The target, a carboxymuconolactone decarboxylase-like domain-containing protein from Planctomycetota: MARRRGRCVCHNAIFDPSDSRRGDNMIPKRYRQMHADHPEYMRAYEDLGKAARESGPLNDREVALVKLAISLGAGLEGAAHSHCRKALEAGCTPDDLRHVAMLSAPTIGFPTMMRAKSWVEDVIDPKPE

The starting binder, a nanobody: EVQLVESGGGVVQPGGSLRLSCAASGFAISSGAAYWYRQAAGIERELIASIAVNGPPKYVDSVKGRFTISRDNSENTMYLQMNSLRAEDTGLYYCAKIEWIRYPSGRPFLYAVLVWGQGTLVTVSS

Co-folded model of the target and the binder:
């Protein structure tokens, strides 16, 4: 990918955000299908998420990192990927996400932490192919 | 052709001020989270400020109250206003932004690449 100071030369790695085939922002197709198929269920689910976020004093950064940690600890790959993206959009850094994964080992064990780390790396340190 | 170009660095006395600019091209500076980092000689690059799409900016403790990150969408430029500068603020200052790339396989849906500017030197010396 880009190894650039001041310029990015990753021609194939840079998407045009206005590409016509990008029908969603950051939202996976399966999540969008749930809204189409079960709108009341998804509204209730999203209302629960809002109520949970508003139920205490944690700020947006803290919330994002906690949700990532929960996803990693519960072994939820898709949720872990989604919360990595949400955390970055909220202004967390890639190093913040790495640290969350590393912190998990004393609690969930080293092999499980390595899996968690791989899911974070899927988002912030992708491998070719 | 996504590019970030920093400018505004220079030499300043302690207590002085500088405003750094990070001009974006090939994408909107407002489309995602963006950051300022600095690197002192012999030290790894450190985050100092970030700005999300929505919500307040964040700062590390060493710059809170002295530095202000902002964006001007009409100029497609992010700024770092640095006041009350100290000798320990000397270093190369980089702006960075997350760029989202689609995986060919679709799993995960998107991954992040951190796009960096070339850096602008700030020297605080008496």
């Amino acid at each position: 990918m880009a190894r650039r100071r001041g310029r990015c030369v990753c021609h194939n790695a840079i998407f045009d955000p206005s590409d016509s085939r990008r029908g969603d922002n950051m939202i996976p197709k399966r999540y969008r299908q749930m809204h189409a198929d079960h709108p009341e269920y998804m509204r209730a689910y999203e209302d629960l998420g809002k109520a949970a976020r508003e139920s205490g004093p944690l700020n947006d950064r803290e919330v994002a990192l906690v949700k990532l940690a929960i996803s990693l600890g519960a072994g939820l790959e898709g949720a872990a990927h989604s919360h990595c993206r949400k955390a970055l959009e909220a202004g967390c850094t890639p190093d913040d996400l790495r640290h969350v994964a590393m912190l998990s080992a004393p609690t969930i064990g080293f092999p499980t932490m390595m899996r968690a780390k791989s899911w974070v790396e899927d988002v912030i340190d992708p491998k070719p192919e | 052709e996504v590019q970030l170009v920093e400018s505004g660095g220079g030499v300043v006395q302690p207590g002085g001020s500088l405003r750094l600019s990070c001009a974006a091209s090939g994408f909107a500076i407002s489309s995602g989270a963006a950051y300022w980092y600095r690197q002192a000689a012999g030290i790894e690059r450190e985050l100092i400020a970030s700005i999300a799409v929505n919500g307040p900016p964040k700062y590390v403790d060493s710059v809170k109250g002295r530095f202000t990150i902002s964006r001007d969408n009409s100029e497609n430029t992010m700024y770092l206003q640095m006041n009350s500068l100290r000798a320990e603020d000397t270093g190369l200052y980089y702006c960075a932004k997350i760029e989202w790339i689609r995986y060919p396989s679709g799993r995960p849906f998107l991954y992040a690449v951190l796009v960096w500017g070339q850096g602008t030197l700030v020297t605080v010396s008496s």

The site was largely helical, and residues are numbered sequentially along each chain. The binder's CDR1, CDR2 and framework Leu47 met a helix end and loop at target residues Ala90 to Thr93. CDR3 spread over target residues Met26, His81, Arg85, Leu88 and Glu89, and reached the stretch from Asp122 to Pro126. All structures and mutational effects were computed predictions rather than measurements.

## Trial 1: Y35R/K58T/V115A

Set against the starting sequence, Y35R/K58T/V115A was predicted to bind far more weakly and was dropped. Binder Tyr35 had rested against target Gly91 and Thr93 and hydrogen-bonded to the Cys92 backbone, whereas the other two positions made only glancing contact. Losing the tyrosine was therefore the likeliest cause, although that mutation was not isolated and the variant could not be reliably placed.

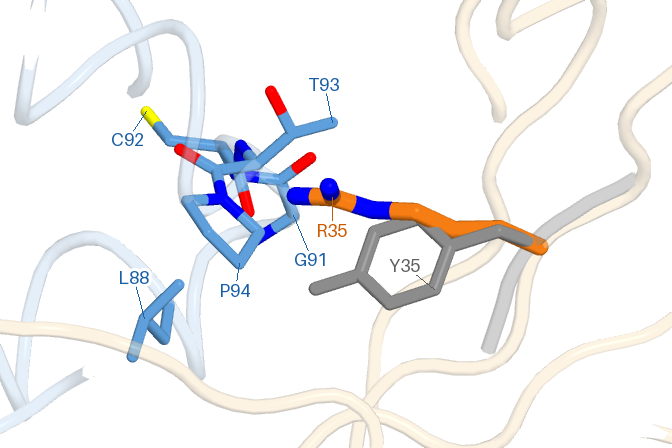
Y35R overlaid on the parent pose, with the old side chain gray, the new one orange and target Leu88 and Gly91 to Pro94 blue. Here and below, any dashes link polar atoms that lie close in one sampled model; some don't hold up in repeat predictions, and the text doesn't count them.

## Trial 2: Y103R

In the modelled complex, Y103R was a strongly affinity-enhancing mutation, and the variant became the parent sequence. The tyrosine had leaned on target Pro126; the arginine instead hydrogen-bonded to the backbone of target Asp122. The binder shifted, bringing its Val53 against target Glu89 and its Trp100 against target Val123, so the benefit may have come partly from the new seating.

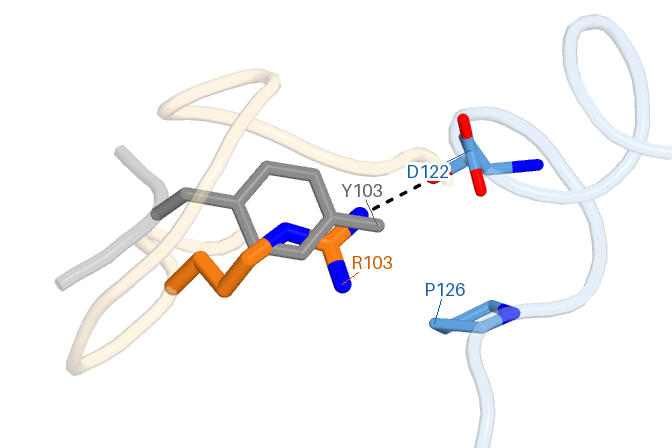
Y103R with target Asp122 and Pro126.

## Trial 3: Y111R

Y111R was expected to weaken the complex and was not kept. The arginine formed a salt bridge with target Asp125 and hydrogen bonds to the Glu121 and Asp122 backbone. However, the ring's packing against target Val123 and Pro126 disappeared, as did the hydrogen bond from binder Arg103. The new polar contacts apparently did not repay these losses.

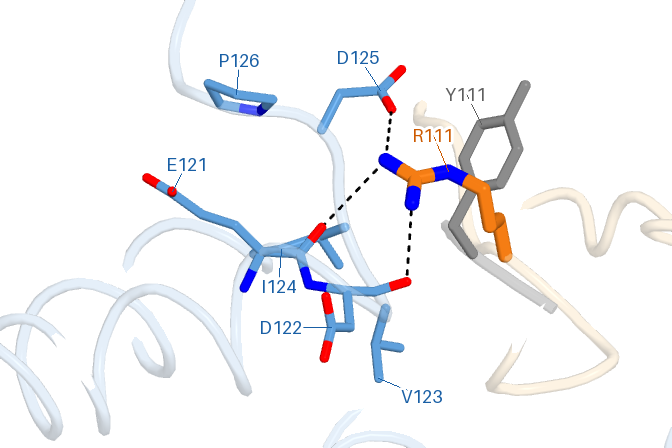
Y111R with target Glu121 to Pro126.

## Trial 4: P108R

Compared with the parent sequence, P108R showed far inferior predicted binding. The proline had fitted against target His81 and Asp122, while the arginine found no lasting partner. Neighboring binder residues gained contacts as the pose moved, but binder Leu110 left target Phe15 and Met26. A compact, rigid residue may have been needed to shape this loop.

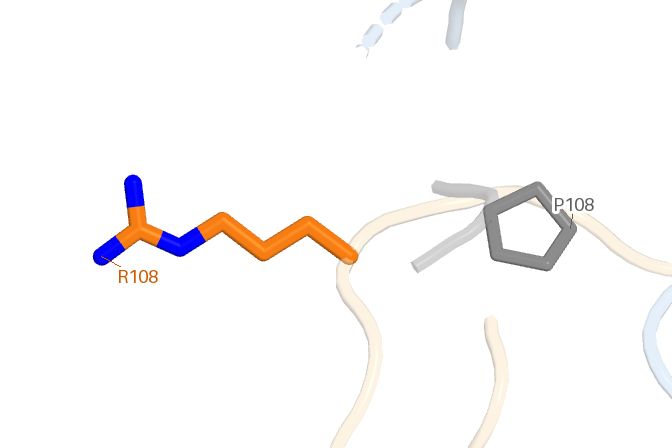
P108R, with the parent overlaid on the variant's pose.

## Trial 5: Y35R/A52T/Y111F

Y35R/A52T/Y111F was computed to be a strongly affinity-reducing change. In the parent, binder Tyr35 had engaged target Cys92 and Thr93, binder Ala52 had met target Ala90, and binder Tyr111 had covered target Val123 and Pro126. No dependable pose emerged. The resemblance to trial 1 cast suspicion on Y35R without clearing its companions.

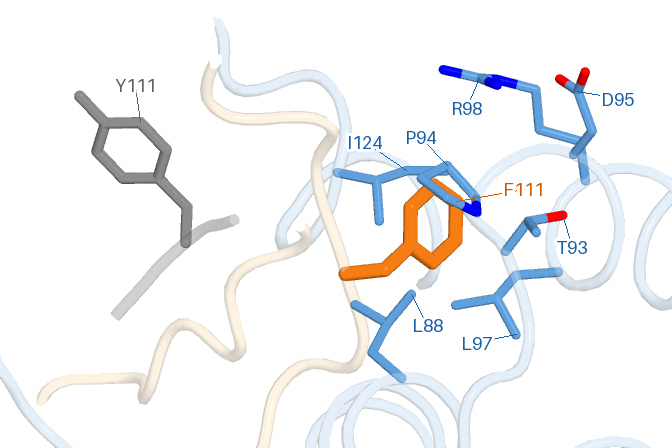
Y111F overlaid on the parent pose, with target residues including Leu88, Pro94 and Ile124.

## Trial 6: S50T/R107S/Y111L

S50T/R107S/Y111L was expected to weaken the complex greatly. Binder Thr50 settled against target Gly91, and Ser107 in CDR3 held no stable contact. Binder Leu111 lay against target Ile124 and Asp125 instead of Val123 and Pro126, while binder Pro108 lost its packing. Removing the aromatic ring may have unseated CDR3, though the three effects could not be separated.

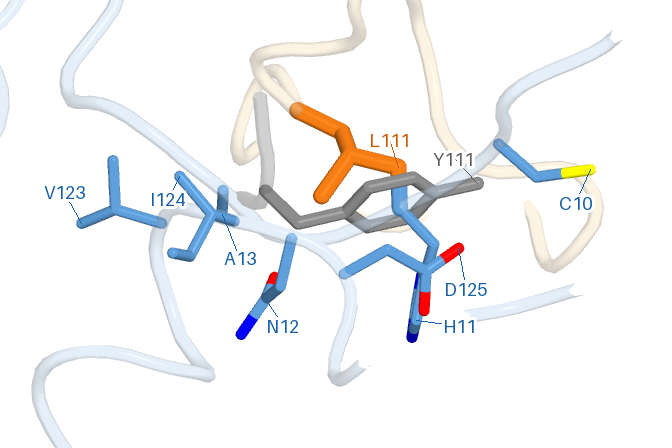
Y111L with target Cys10 to Ala13 and Val123 to Asp125.

## Trial 7: E99L/P108R/F109Y

Against the parent sequence, the modelled binding of E99L/P108R/F109Y was far poorer. Binder position 99 remained marginal, and binder Tyr109 reached target His81. Arginine at binder position 108 again gave up the proline's contacts, this time only grazing target Pro28. Given trial 4, P108R could account for the decline.

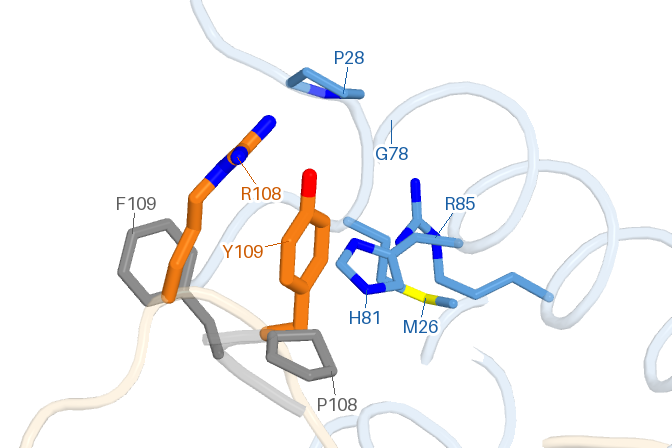
P108R/F109Y near target His81 and Arg85, with the parent overlaid on the variant's pose.

## Trial 8: K58Y

K58Y was an affinity-enhancing mutation in the prediction and was carried forward. The lysine had merely brushed target Asp60 and Ala90, whereas the tyrosine lay against target Arg61. Binder Ser50 also gained a hydrogen bond to the backbone of target Gly91. A neutral ring plausibly suited the arginine's flat, charged side chain better than another positive charge did.

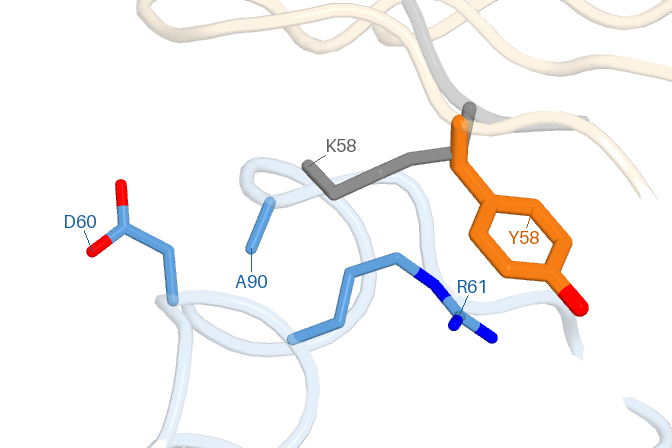
K58Y with target Asp60, Arg61 and Ala90.

## Trial 9: W100E

W100E was expected to weaken the complex relative to the new parent. The tryptophan had contacted target Phe15, Pro17, Arg85, Leu88 and Val123, with a main-chain hydrogen bond to that phenylalanine. Glutamate surrendered these contacts and placed a negative charge near target Glu89. Lost nonpolar burial and charge repulsion probably both contributed.

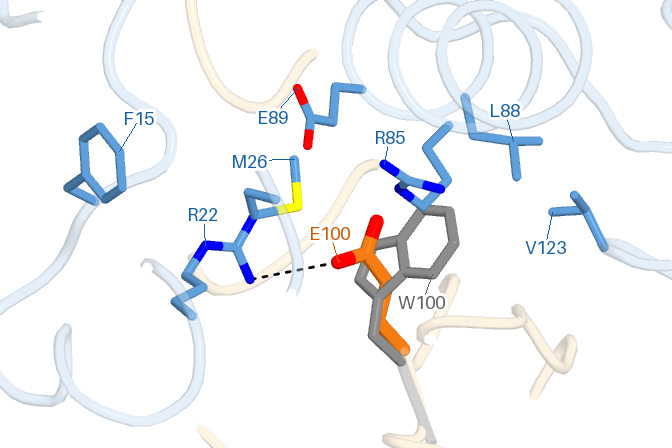
W100E with target residues including Arg85, Leu88, Glu89 and Val123.

## Trial 10: P56A/I101R/R103Y

Set against the parent sequence, P56A/I101R/R103Y had superior predicted binding and replaced it. Binder Ala56 and Arg101 made no persistent contact, although the isoleucine had touched target Ile14. The restored Tyr103 retained the hydrogen bond to the backbone of target Asp122 and added packing against target Pro126.

In the shifted pose, binder Phe109 took over from Pro108 against target His81 and Asp122, and binder Arg107 formed a salt bridge with that aspartate. Because arginine had been preferred in trial 2, the better residue at 103 may depend on its surroundings, or the other mutations may have supplied the gain.

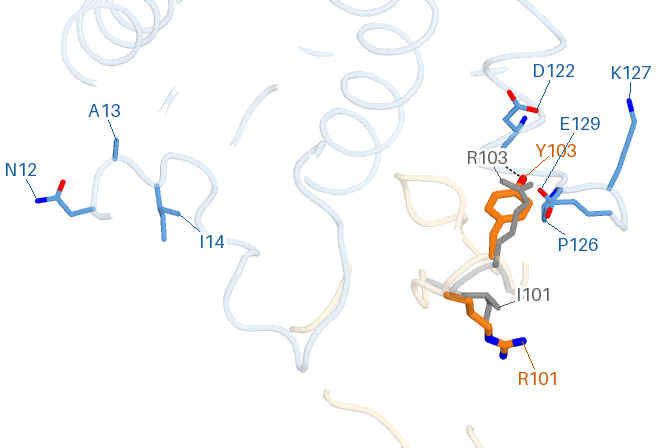
R103Y and I101R with target residues including Ile14, Asp122 and Pro126.

## Trial 11: R102K

R102K was computed to be affinity-neutral, and the parent sequence stood. The arginine had skimmed target Arg22 and Asn25, and the lysine lay just within reach of target Phe15. With the charge preserved at a peripheral position, there was apparently little to lose.

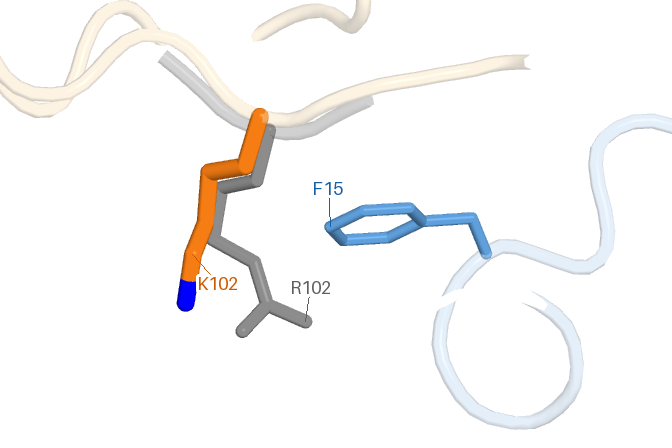
R102K near target Phe15, with the parent overlaid on the variant's pose.

## Trial 12: R107S

R107S was expected to leave binding essentially unchanged and was not adopted. Serine gave up the salt bridge to target Asp122. Binder Tyr103 moved its hydrogen bond to the backbone of target Lys127, and binder Leu110 traded packing against target Met26 for a main-chain hydrogen bond to target Arg85. Either the bridge was worth little or these adjustments compensated.

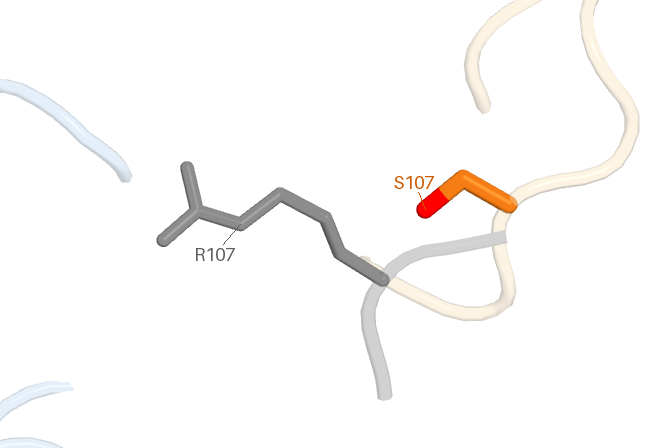
R107S, with the parent overlaid on the variant's pose.

## Trial 13: F109Y

The predicted binding of F109Y was indistinguishable from that of the parent sequence, which was retained. Both rings rested on target His81 and Asp122, although only phenylalanine also reached target Val123. The shared aromatic surface seemed to matter more than the hydroxyl.

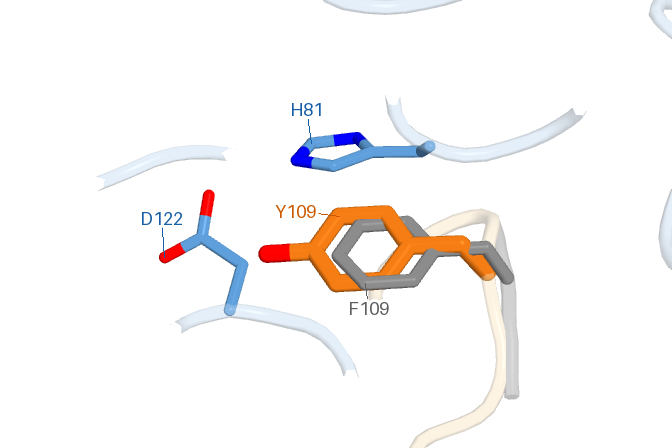
F109Y beside target His81 and Asp122, with the parent overlaid on the variant's pose.

## Trial 14: L110H

In the modelled complex, L110H was an affinity-neutral mutation and was not carried forward. Histidine lay against target Met26 as leucine had, suggesting that this contact tolerated a more polar residue of similar bulk.

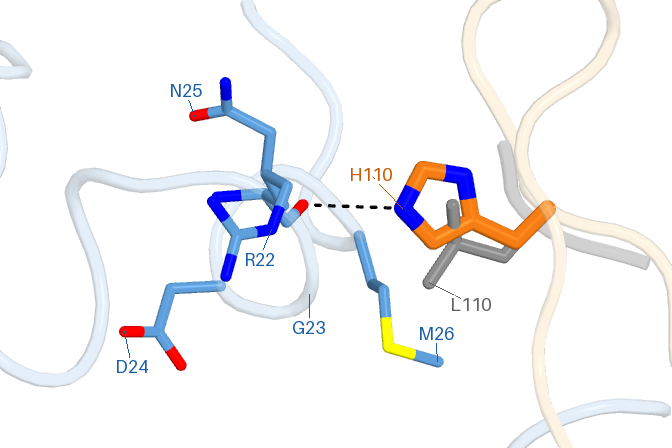
L110H with target Arg22 to Met26.

## Trial 15: A52S/R102S/Y111H

A52S/R102S/Y111H was expected to weaken the complex. Binder Ser52 still met target Ala90, binder His111 still met target Val123 and Pro126, and position 102 lost only faint contacts. Binder Ile98, however, parted from target Pro94. More polar side chains may have suited these nonpolar patches less well, but the contacts singled out no mutation.

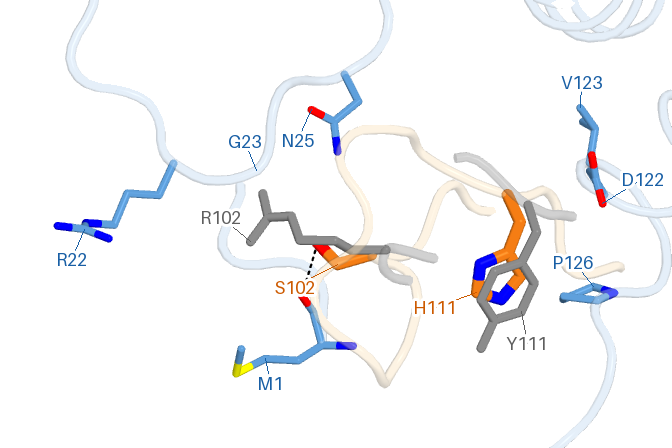
Y111H and R102S with target residues including Arg22, Asn25, Val123 and Pro126.

## Trial 16: A33F

Compared with the parent sequence, A33F was predicted to bind far more weakly. The alanine had scarcely reached the target, while the phenylalanine pressed against target Glu89, Ala90 and Gly91. The pose shifted: binder Tyr35 lost its packing against target Cys92, and binder Ser50 lost its hold on target Gly91. The bulky ring probably wedged its neighbors away from the loop.

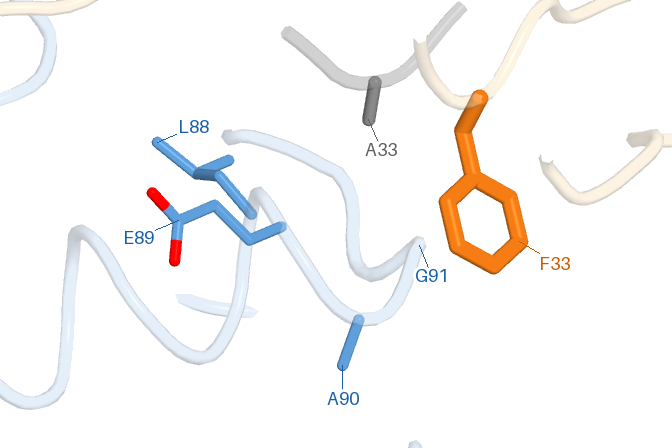
A33F with target Leu88 to Gly91.

## The resulting design

The best design came from trial 10, differed from the start by P56A/K58Y/I101R and was predicted to bind far better than the start.

Its sequence: EVQLVESGGGVVQPGGSLRLSCAASGFAISSGAAYWYRQAAGIERELIASIAVNGAPYYVDSVKGRFTISRDNSENTMYLQMNSLRAEDTGLYYCAKIEWRRYPSGRPFLYAVLVWGQGTLVTVSS

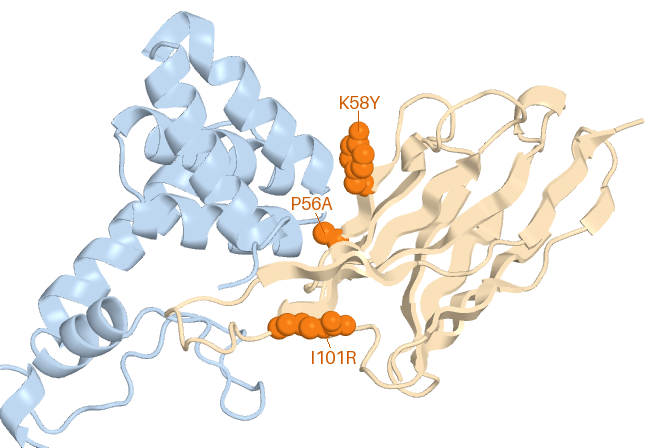
The final complex, with the target pale blue, the binder pale orange and side chains differing from the start as orange spheres.

Around target Ala90 to Thr93, the predictions favored keeping binder Tyr35 and Ser50, whose hydroxyls could bond to the backbone, with a small residue at 33. They also favored aromatic surfaces: binder Tyr58 against target Arg61, binder Trp100 across target Arg85, Leu88 and Val123, and binder Tyr111 over target Val123 and Pro126. At binder position 103, tyrosine or arginine could bond to the backbone of target Asp122, depending on context. Binder positions 102, 107, 109 and 110 each tolerated the single substitution tried.

The predictions disfavored bulk at binder position 33, an acid at 100, and arginine in place of Pro108, Tyr111 or probably Tyr35. New contacts, even salt bridges, tended not to pay when they displaced the packing at these positions.